Substitutions in a minibinder against a Paenibacillus imm11 family protein

The starting design is a helical minibinder of 93 residues. Its helix 1 lies against the target helix bearing Phe20, Glu21 and Ile25. Helix 4 runs along the target loop from His60 to Ser65 and on to target Leu124, while helix 3 meets target Arg118. All structures and effects on binding described here come from computation, not from laboratory measurement.

Target sequence: MVWELESNTEGFQTFQLVEFEESSIVFAEMFNGVELISDHKWNPVYVEVADEGMESDYPHFWGSSGVPIVSENAKIILEDVLGNEVEFLPIMLGEKIYYAIHIIKHLDAVDRTKTEFRQLPSGLIVGFKKLHFIQNVIENHNIFKVYLNNNLYGTSIFVSDVLKEIVIKHQLKGFKFKQFS

Starting binder sequence: RIEKLIRLMRELAKILKKKLKELKENNIEFTDEIINKLKEEAREFMKKKGVSEEDIEIAMKFVDAFLSIYQEDKGVNIYKAFDEIFYSLLDEL

Backbone model:
Amino acid sequence: MVWELESNTEGFQTFQLVEFEESSIVFAEMFNGVELISDHKWNPVYVEVADEGMESDYPHFWGSSGVPIVSENAKIILEDVLGNEVEFLPIMLGEKIYYAIHIIKHLDAVDRTKTEFRQLPSGLIVGFKKLHFIQNVIENHNIFKVYLNNNLYGTSIFVSDVLKEIVIKHQLKGFKFKQFS
Amino acid sequence: RIEKLIRLMRELAKILKKKLKELKENNIEFTDEIINKLKEEAREFMKKKGVSEEDIEIAMKFVDAFLSIYQEDKGVNIYKAFDEIFYSLLDEL
């Protein structure tokens, strides 16, 4: 079974890039590719607390909700199950290290005949009301993003039951798993 | 430019989130009248800050989308909705 992964913001702090207005779009575009970011020089990226709250193992990241930010503890627990489907890139909250997750698996997995998009009265399309996947495309993946109308649907992250069970077993804070089918 | 729009839309998102929380806590029904009032307040906020009419119209598309999504689903993740709407609007620009 596949879940949509979200940060749980209830009572938890949220992050943003230190230069949020200047950097957010470029940062998100970098993480929307399939090439390894680590093949190039990675300079430290700094974040700051945008909304105060309890420390999270998965704080919401403003402007880049499709790029998970995880605590060092969560990175250690999750790196084996995520394997080569992601890469972890260090980011800094002051002197405290977190990791941005670059999700490399981008799948042409949406069943357009069964999927209902969310279309607003203005005609703007914002995500989906119902989402259906082509099952043999998504099996054997633990974390992935999907294409929607030939473009990466970069704000949504999909995960397996295996990943969900590991998060729950290790009591990682700030993860939320949304059922969509 | 786009940087100013990001800042503006984020300010609007925080204002709207606060207003929606107040409505829920006071058991105020989310009617079309309330939606129109929130839209008027957002437009007035931007006028007072000296935002150009062109940027106000772009930001009002964000406000309309945000309130429409909330009207459809009161349990929506408002933080994720901000990103979804923003990037959808950017693709149209």

Residues belong to the binder unless marked as the target's. The baseline is the best design so far.

1. K14T+Y79W+D83N. Lys14 in helix 1 grazes target Asp51. In helix 4, Tyr79 contacts target Thr9, Thr14, His60 and Trp62, and Asp83 hydrogen bonds to target Gly63 and Ser65. Computed binding is weaker. Trp79 loses target Thr14, and Asn83 trades its loop hydrogen bonds for one to target His60. Losing that anchor may matter, although no substitution is isolated.

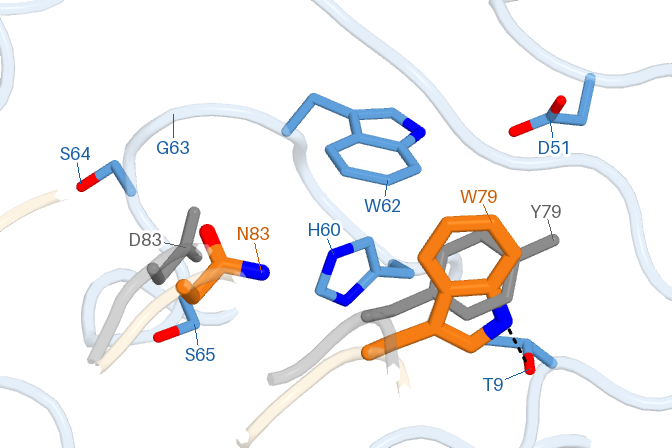
D83N and Y79W near target His60, Trp62 and Ser65, with old side chains gray, new ones orange and target residues blue. Only one of the repeated predictions is pictured each time, with dashes for its possible hydrogen bonds; the description keeps to bonds found in a majority of the models.

2. Y79F+E84K. Tyr79 lies against target Thr14 and Trp62, and Glu84 in helix 4 hydrogen bonds to target Tyr153. The variant behaves as a poorer binder in the model. Phe79, lacking the hydroxyl, loses target Thr14, while Lys84 touches target Tyr153 without hydrogen bonding. Either loss could contribute.

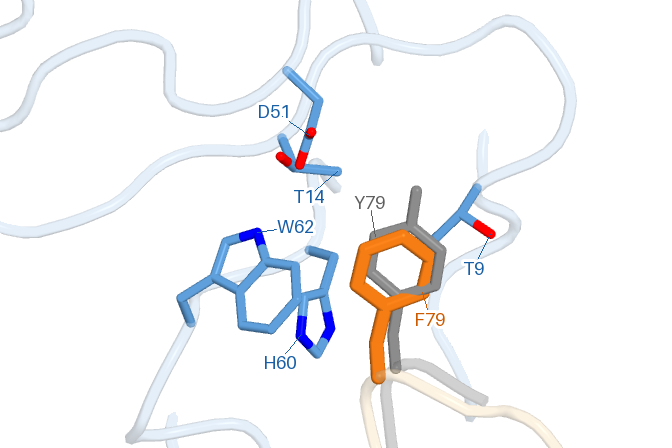
Y79F beside target Thr9, Thr14, His60 and Trp62.

3. L90G. Leu90, late in helix 4, rests against target Ile25. According to the prediction, this design binds worse than the baseline. Gly90 makes no lasting contact, so the likely cost is lost hydrophobic packing, perhaps compounded by a less stable helix.

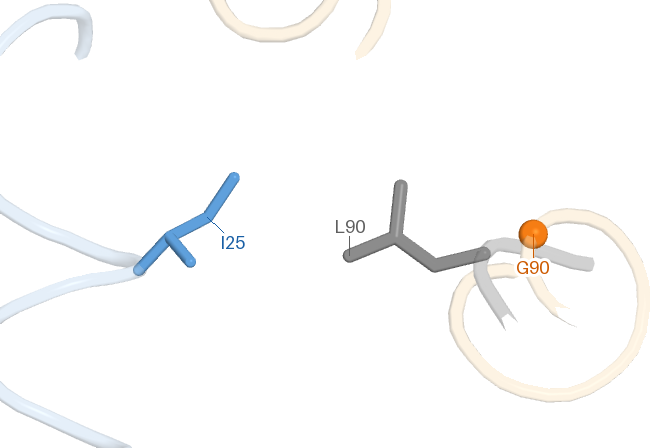
L90G beside target Ile25.

4. S68Y. Ser68 in helix 3 only brushes target Leu120 and Pro121. The change leaves predicted binding about the same and is not kept. Tyr68 settles against both residues, but extra contact here apparently adds little.

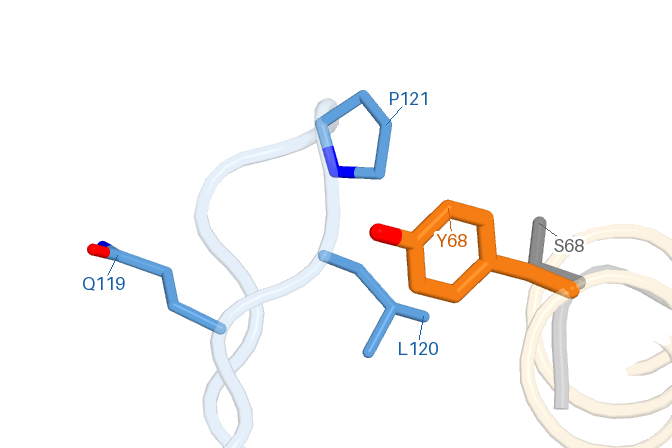
S68Y beside target Leu120 and Pro121.

5. K80H+E92S. In helix 4, Lys80 forms a salt bridge with target Glu4 and a hydrogen bond with target Ser156, while Glu92 leans on target Leu124. The computed verdict is improved binding, making this the baseline. His80 hydrogen bonds to the backbone of target Thr155, and Ser92 scarcely reaches the leucine. The new bond may help, as may removing a charge beside a hydrophobic residue.

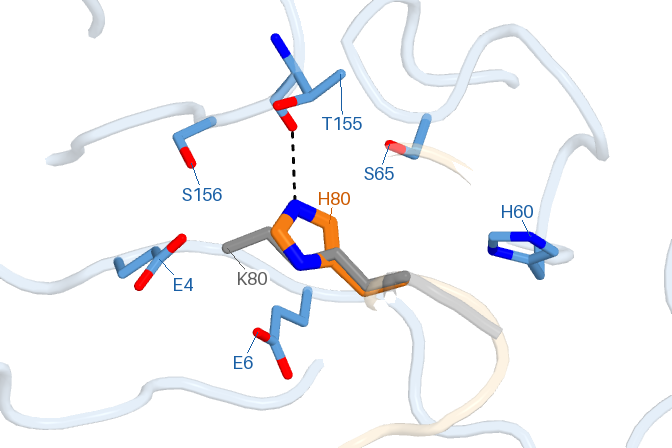
K80H among target Glu4, Glu6, Thr155 and Ser156.

6. K17R+H80K. Lys17 in helix 1 has no stable partner, and His80 touches target Glu6 and Thr155. The predicted result is a loss. Arg17 reaches target Asp51 and Trp62, and Lys80 pairs with target Glu4 and Glu6, but the backbone hydrogen bond from Asn77 to target Ser7 disappears. Added salt bridges evidently do not guarantee a better prediction.

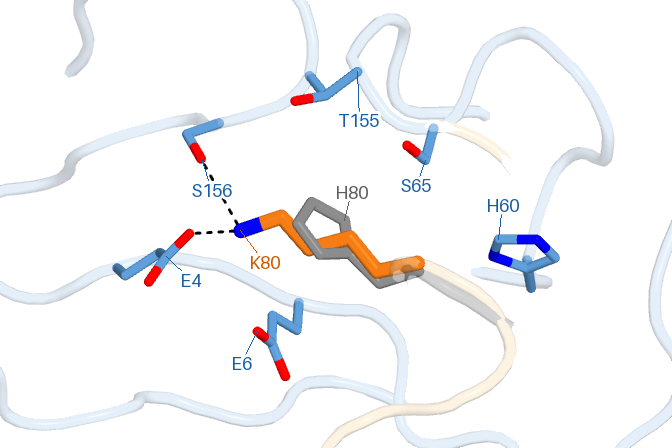
H80K near target Glu4, Glu6 and Ser156.

7. R10L+K17Y. Arg10 in helix 1 hydrogen bonds to target Gln16 and lies against target Phe20 and Trp62, while Lys17 is free. Computed binding is far weaker. Leu10 retains only target Phe20, and Tyr17 picks up target Trp62. Leucine may be too short to span both aromatic rings, though the tyrosine could share responsibility.

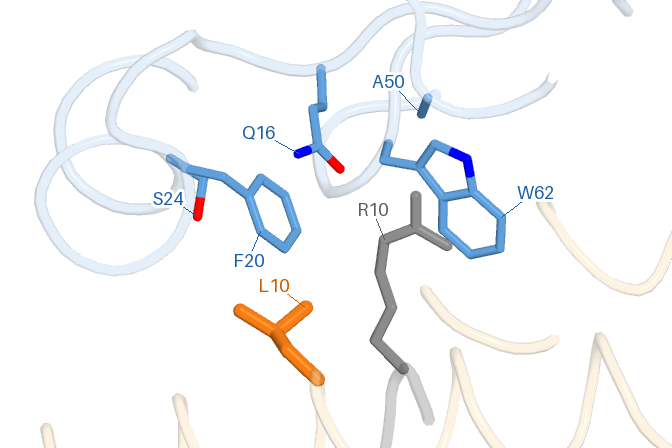
R10L beside target Gln16, Phe20 and Trp62.

8. S68M+Y79W. Ser68 skims target Leu120 and Pro121, and Tyr79 sits by target Thr14 and Trp62. The modelled variant is a compromised binder. Met68 meets target Pro121, Trp79 again loses target Thr14, and Asn77 loses its hydrogen bond to target Glu6. Since position 68 tolerates tyrosine, the bulky indole at 79 is the likelier cause.

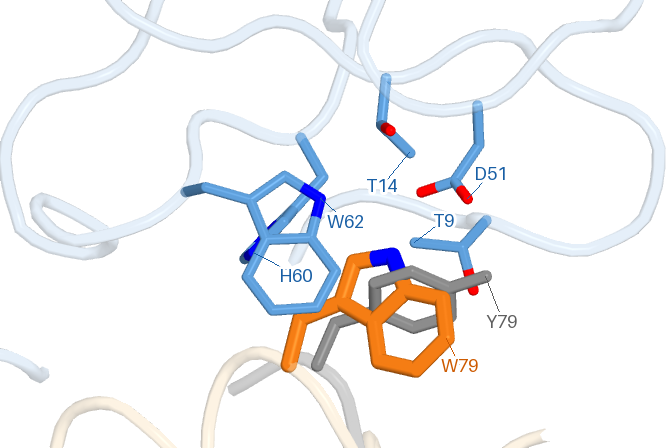
Y79W beside target Thr9, Thr14, His60 and Trp62.

9. R7K+H80K+L90I. Arg7 in helix 1 forms a salt bridge with target Glu21, His80 bonds to target Thr155, and Leu90 covers target Ile25. The design is predicted to bind worse than the baseline. Lys80 regains target Glu4, but Lys7 forms no salt bridge and Ile90 hardly reaches the target. Branching near the backbone may suit position 90 poorly, though the effects cannot be separated.

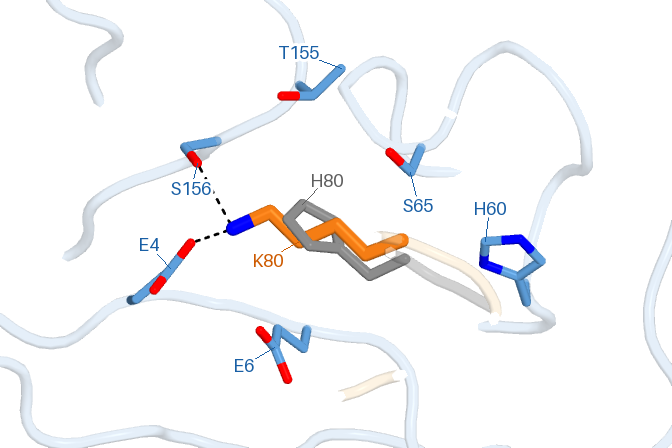
H80K among target Glu4, Thr155 and Ser156.

10. R10G+Y79I. Arg10 and Tyr79 both touch target Trp62, from helices 1 and 4 respectively. Together, the substitutions severely impair predicted binding. The model cannot place the binder reliably, so no new contacts can be assigned. Removing two large side chains from around that tryptophan plausibly undermines the interface.

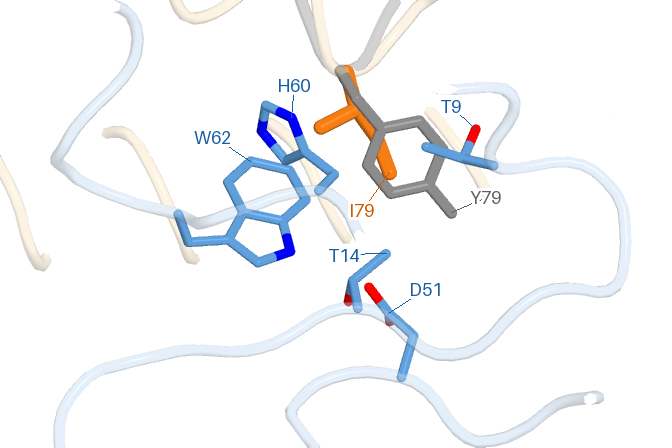
Y79I with target Thr9, His60 and Trp62.

11. R10I+L90F. Arg10 spans target Gln16, Phe20 and Trp62, and Leu90 meets target Ile25. The computed verdict is greatly reduced binding. Ile10 keeps only target Phe20, and Phe90 finds no steady partner. Hydrophobicity alone seems insufficient at these positions, where reach and shape probably count too.

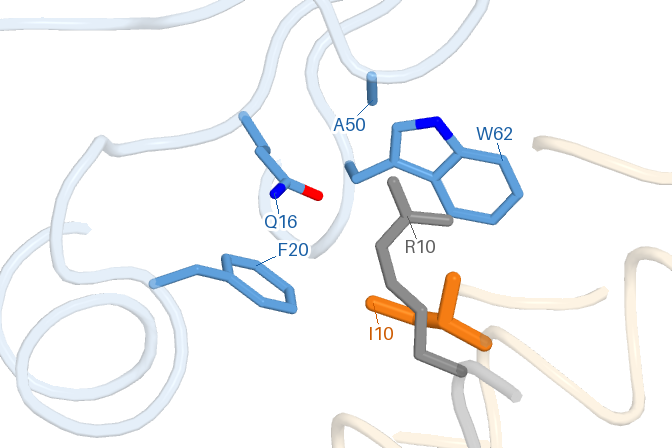
R10I beside target Gln16, Phe20 and Trp62.

12. S88A. Ser88 in helix 4 touches target Leu124 and hydrogen bonds to the backbone of target Ile125. The prediction is essentially no change, and the baseline stands. Ala88 keeps the leucine contact without the hydrogen bond, which suggests that the hydroxyl is dispensable.

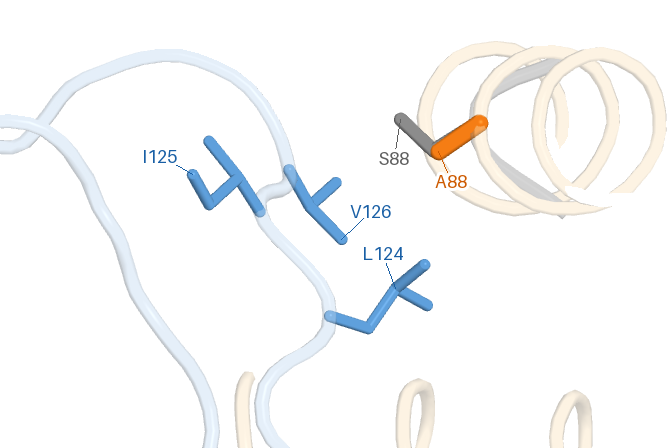
S88A beside target Leu124 and Ile125.

13. I2R+H80K+E84D. Ile2 in helix 1 grazes target Ile25, His80 bonds to target Thr155, and Glu84 engages target Arg118 and Tyr153. Computed binding is tighter, and all three substitutions are carried forward. Arg2 lies along target Ile25 and pairs with target Glu29, while the shorter Asp84 hydrogen bonds to target Tyr153 and Thr155. Lys80 recovers target Glu4, but it also appears in designs 6 and 9, so its companions more likely account for the gain.

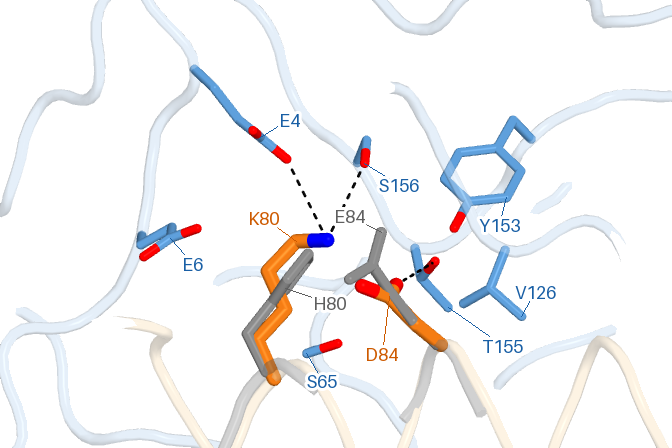
H80K and E84D near target Glu4, Tyr153, Thr155 and Ser156.

14. F86V+L90S. Phe86 and Leu90, a turn apart in helix 4, both contact target Ile25. The variant behaves as a weaker binder in the model. Neither smaller side chain holds a contact, and Arg2 and Tyr87 also lose target Ile25. The hydrophobic cluster around it seems to come apart.

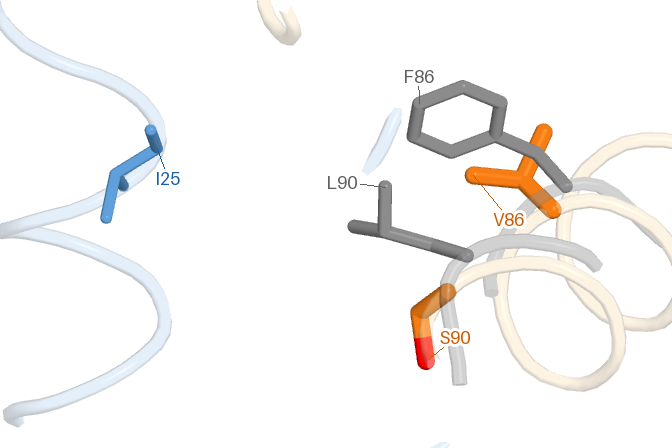
F86V and L90S beside target Ile25.

15. D83E. Asp83 hydrogen bonds to the backbone of target Gly63, Ser64 and Ser65. According to the prediction, this design binds worse than the baseline. Glu83 keeps the serine bonds but loses the one to glycine, and Phe82 parts from target Trp62. With charge unchanged, the extra methylene probably spoils a close fit.

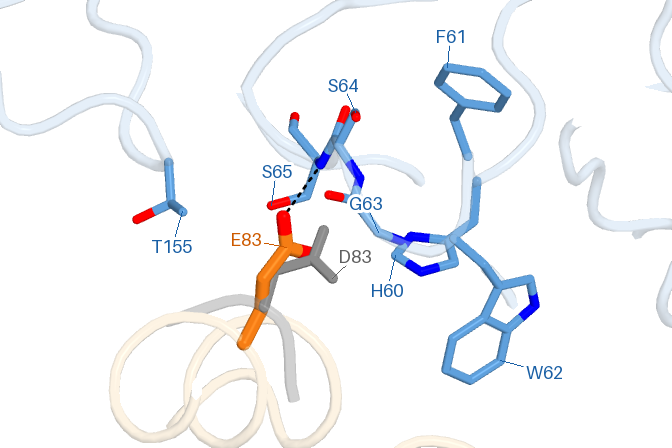
D83E against target Gly63, Ser64, Ser65 and Thr155.

16. I6F+R7S. In helix 1, Ile6 touches target Phe20 and Glu21, and Arg7 forms a salt bridge with that glutamate. The pair boosts predicted binding and enters the baseline. Phe6 extends to target Ser24, Ile25 and Gly63, while Ser7 hydrogen bonds to target Glu21. The ring's broader packing is a plausible cause, although untested alone, and the salt bridge appears nonessential.

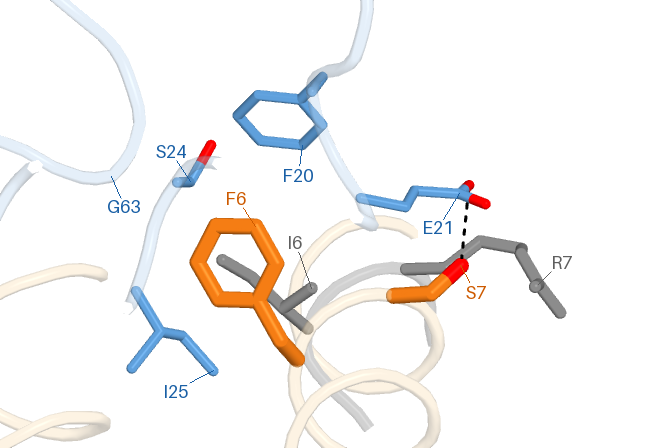
I6F and R7S against target Phe20, Glu21, Ser24, Ile25 and Gly63.

17. R10Y. Arg10 bonds to target Gln16 and contacts target Phe20 and Trp62. The computed verdict is improved binding, and the substitution is kept. Tyr10 retains both aromatic partners and adds target Gly63, while Lys14 takes over the hydrogen bond to target Gln16. Tyrosine, like arginine, offers a long side chain with a flat face, which may explain why it reaches the tryptophan where leucine and isoleucine do not.

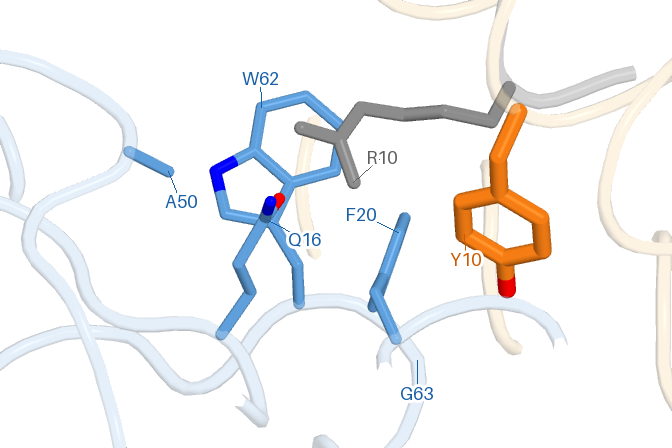
R10Y among target Gln16, Phe20, Trp62 and Gly63.

Design 17 is the best overall, with a confidently modelled interface and predicted binding far better than at the start. It carries I2R+I6F+R7S+R10Y+E84D+E92S, with position 80 back at lysine.

Final binder sequence: RREKLFSLMYELAKILKKKLKELKENNIEFTDEIINKLKEEAREFMKKKGVSEEDIEIAMKFVDAFLSIYQEDKGVNIYKAFDDIFYSLLDSL

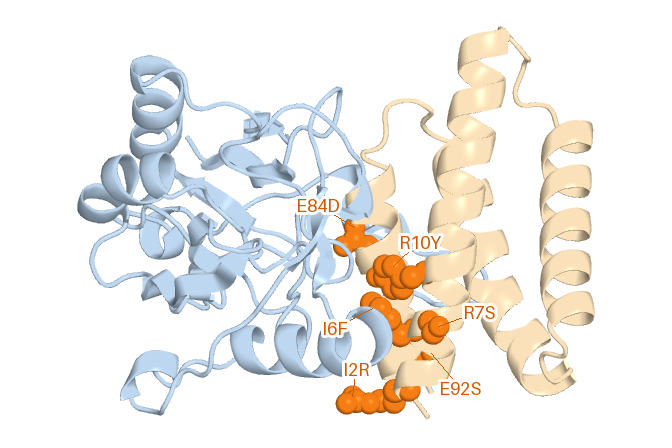
The final complex, with the target pale blue, the binder pale orange and side chains that differ from the start as orange spheres.

For this target, the predictions favor large, flat side chains around target Phe20 and Trp62, namely Phe6, Tyr10 and Tyr79, and hydrophobic cover of target Ile25 by Phe86 and Leu90. They favor a short carboxylate at 83 for the target's Gly63 to Ser65 loop. Arg2 beside target Glu29 and Asp84 beside target Tyr153 and Thr155 are also favored, though only tested together. Position 80 can accommodate lysine or histidine, and 68 and 88 tolerate the single substitutions tried.

The predictions disfavor shortening positions 86 or 90 and replacing Asp83 with glutamate. Designs that put an aliphatic residue or glycine at 10, or replace Tyr79, also fare poorly, always alongside other substitutions. Overall, the modelled interface appears to reward close fit more consistently than added salt bridges.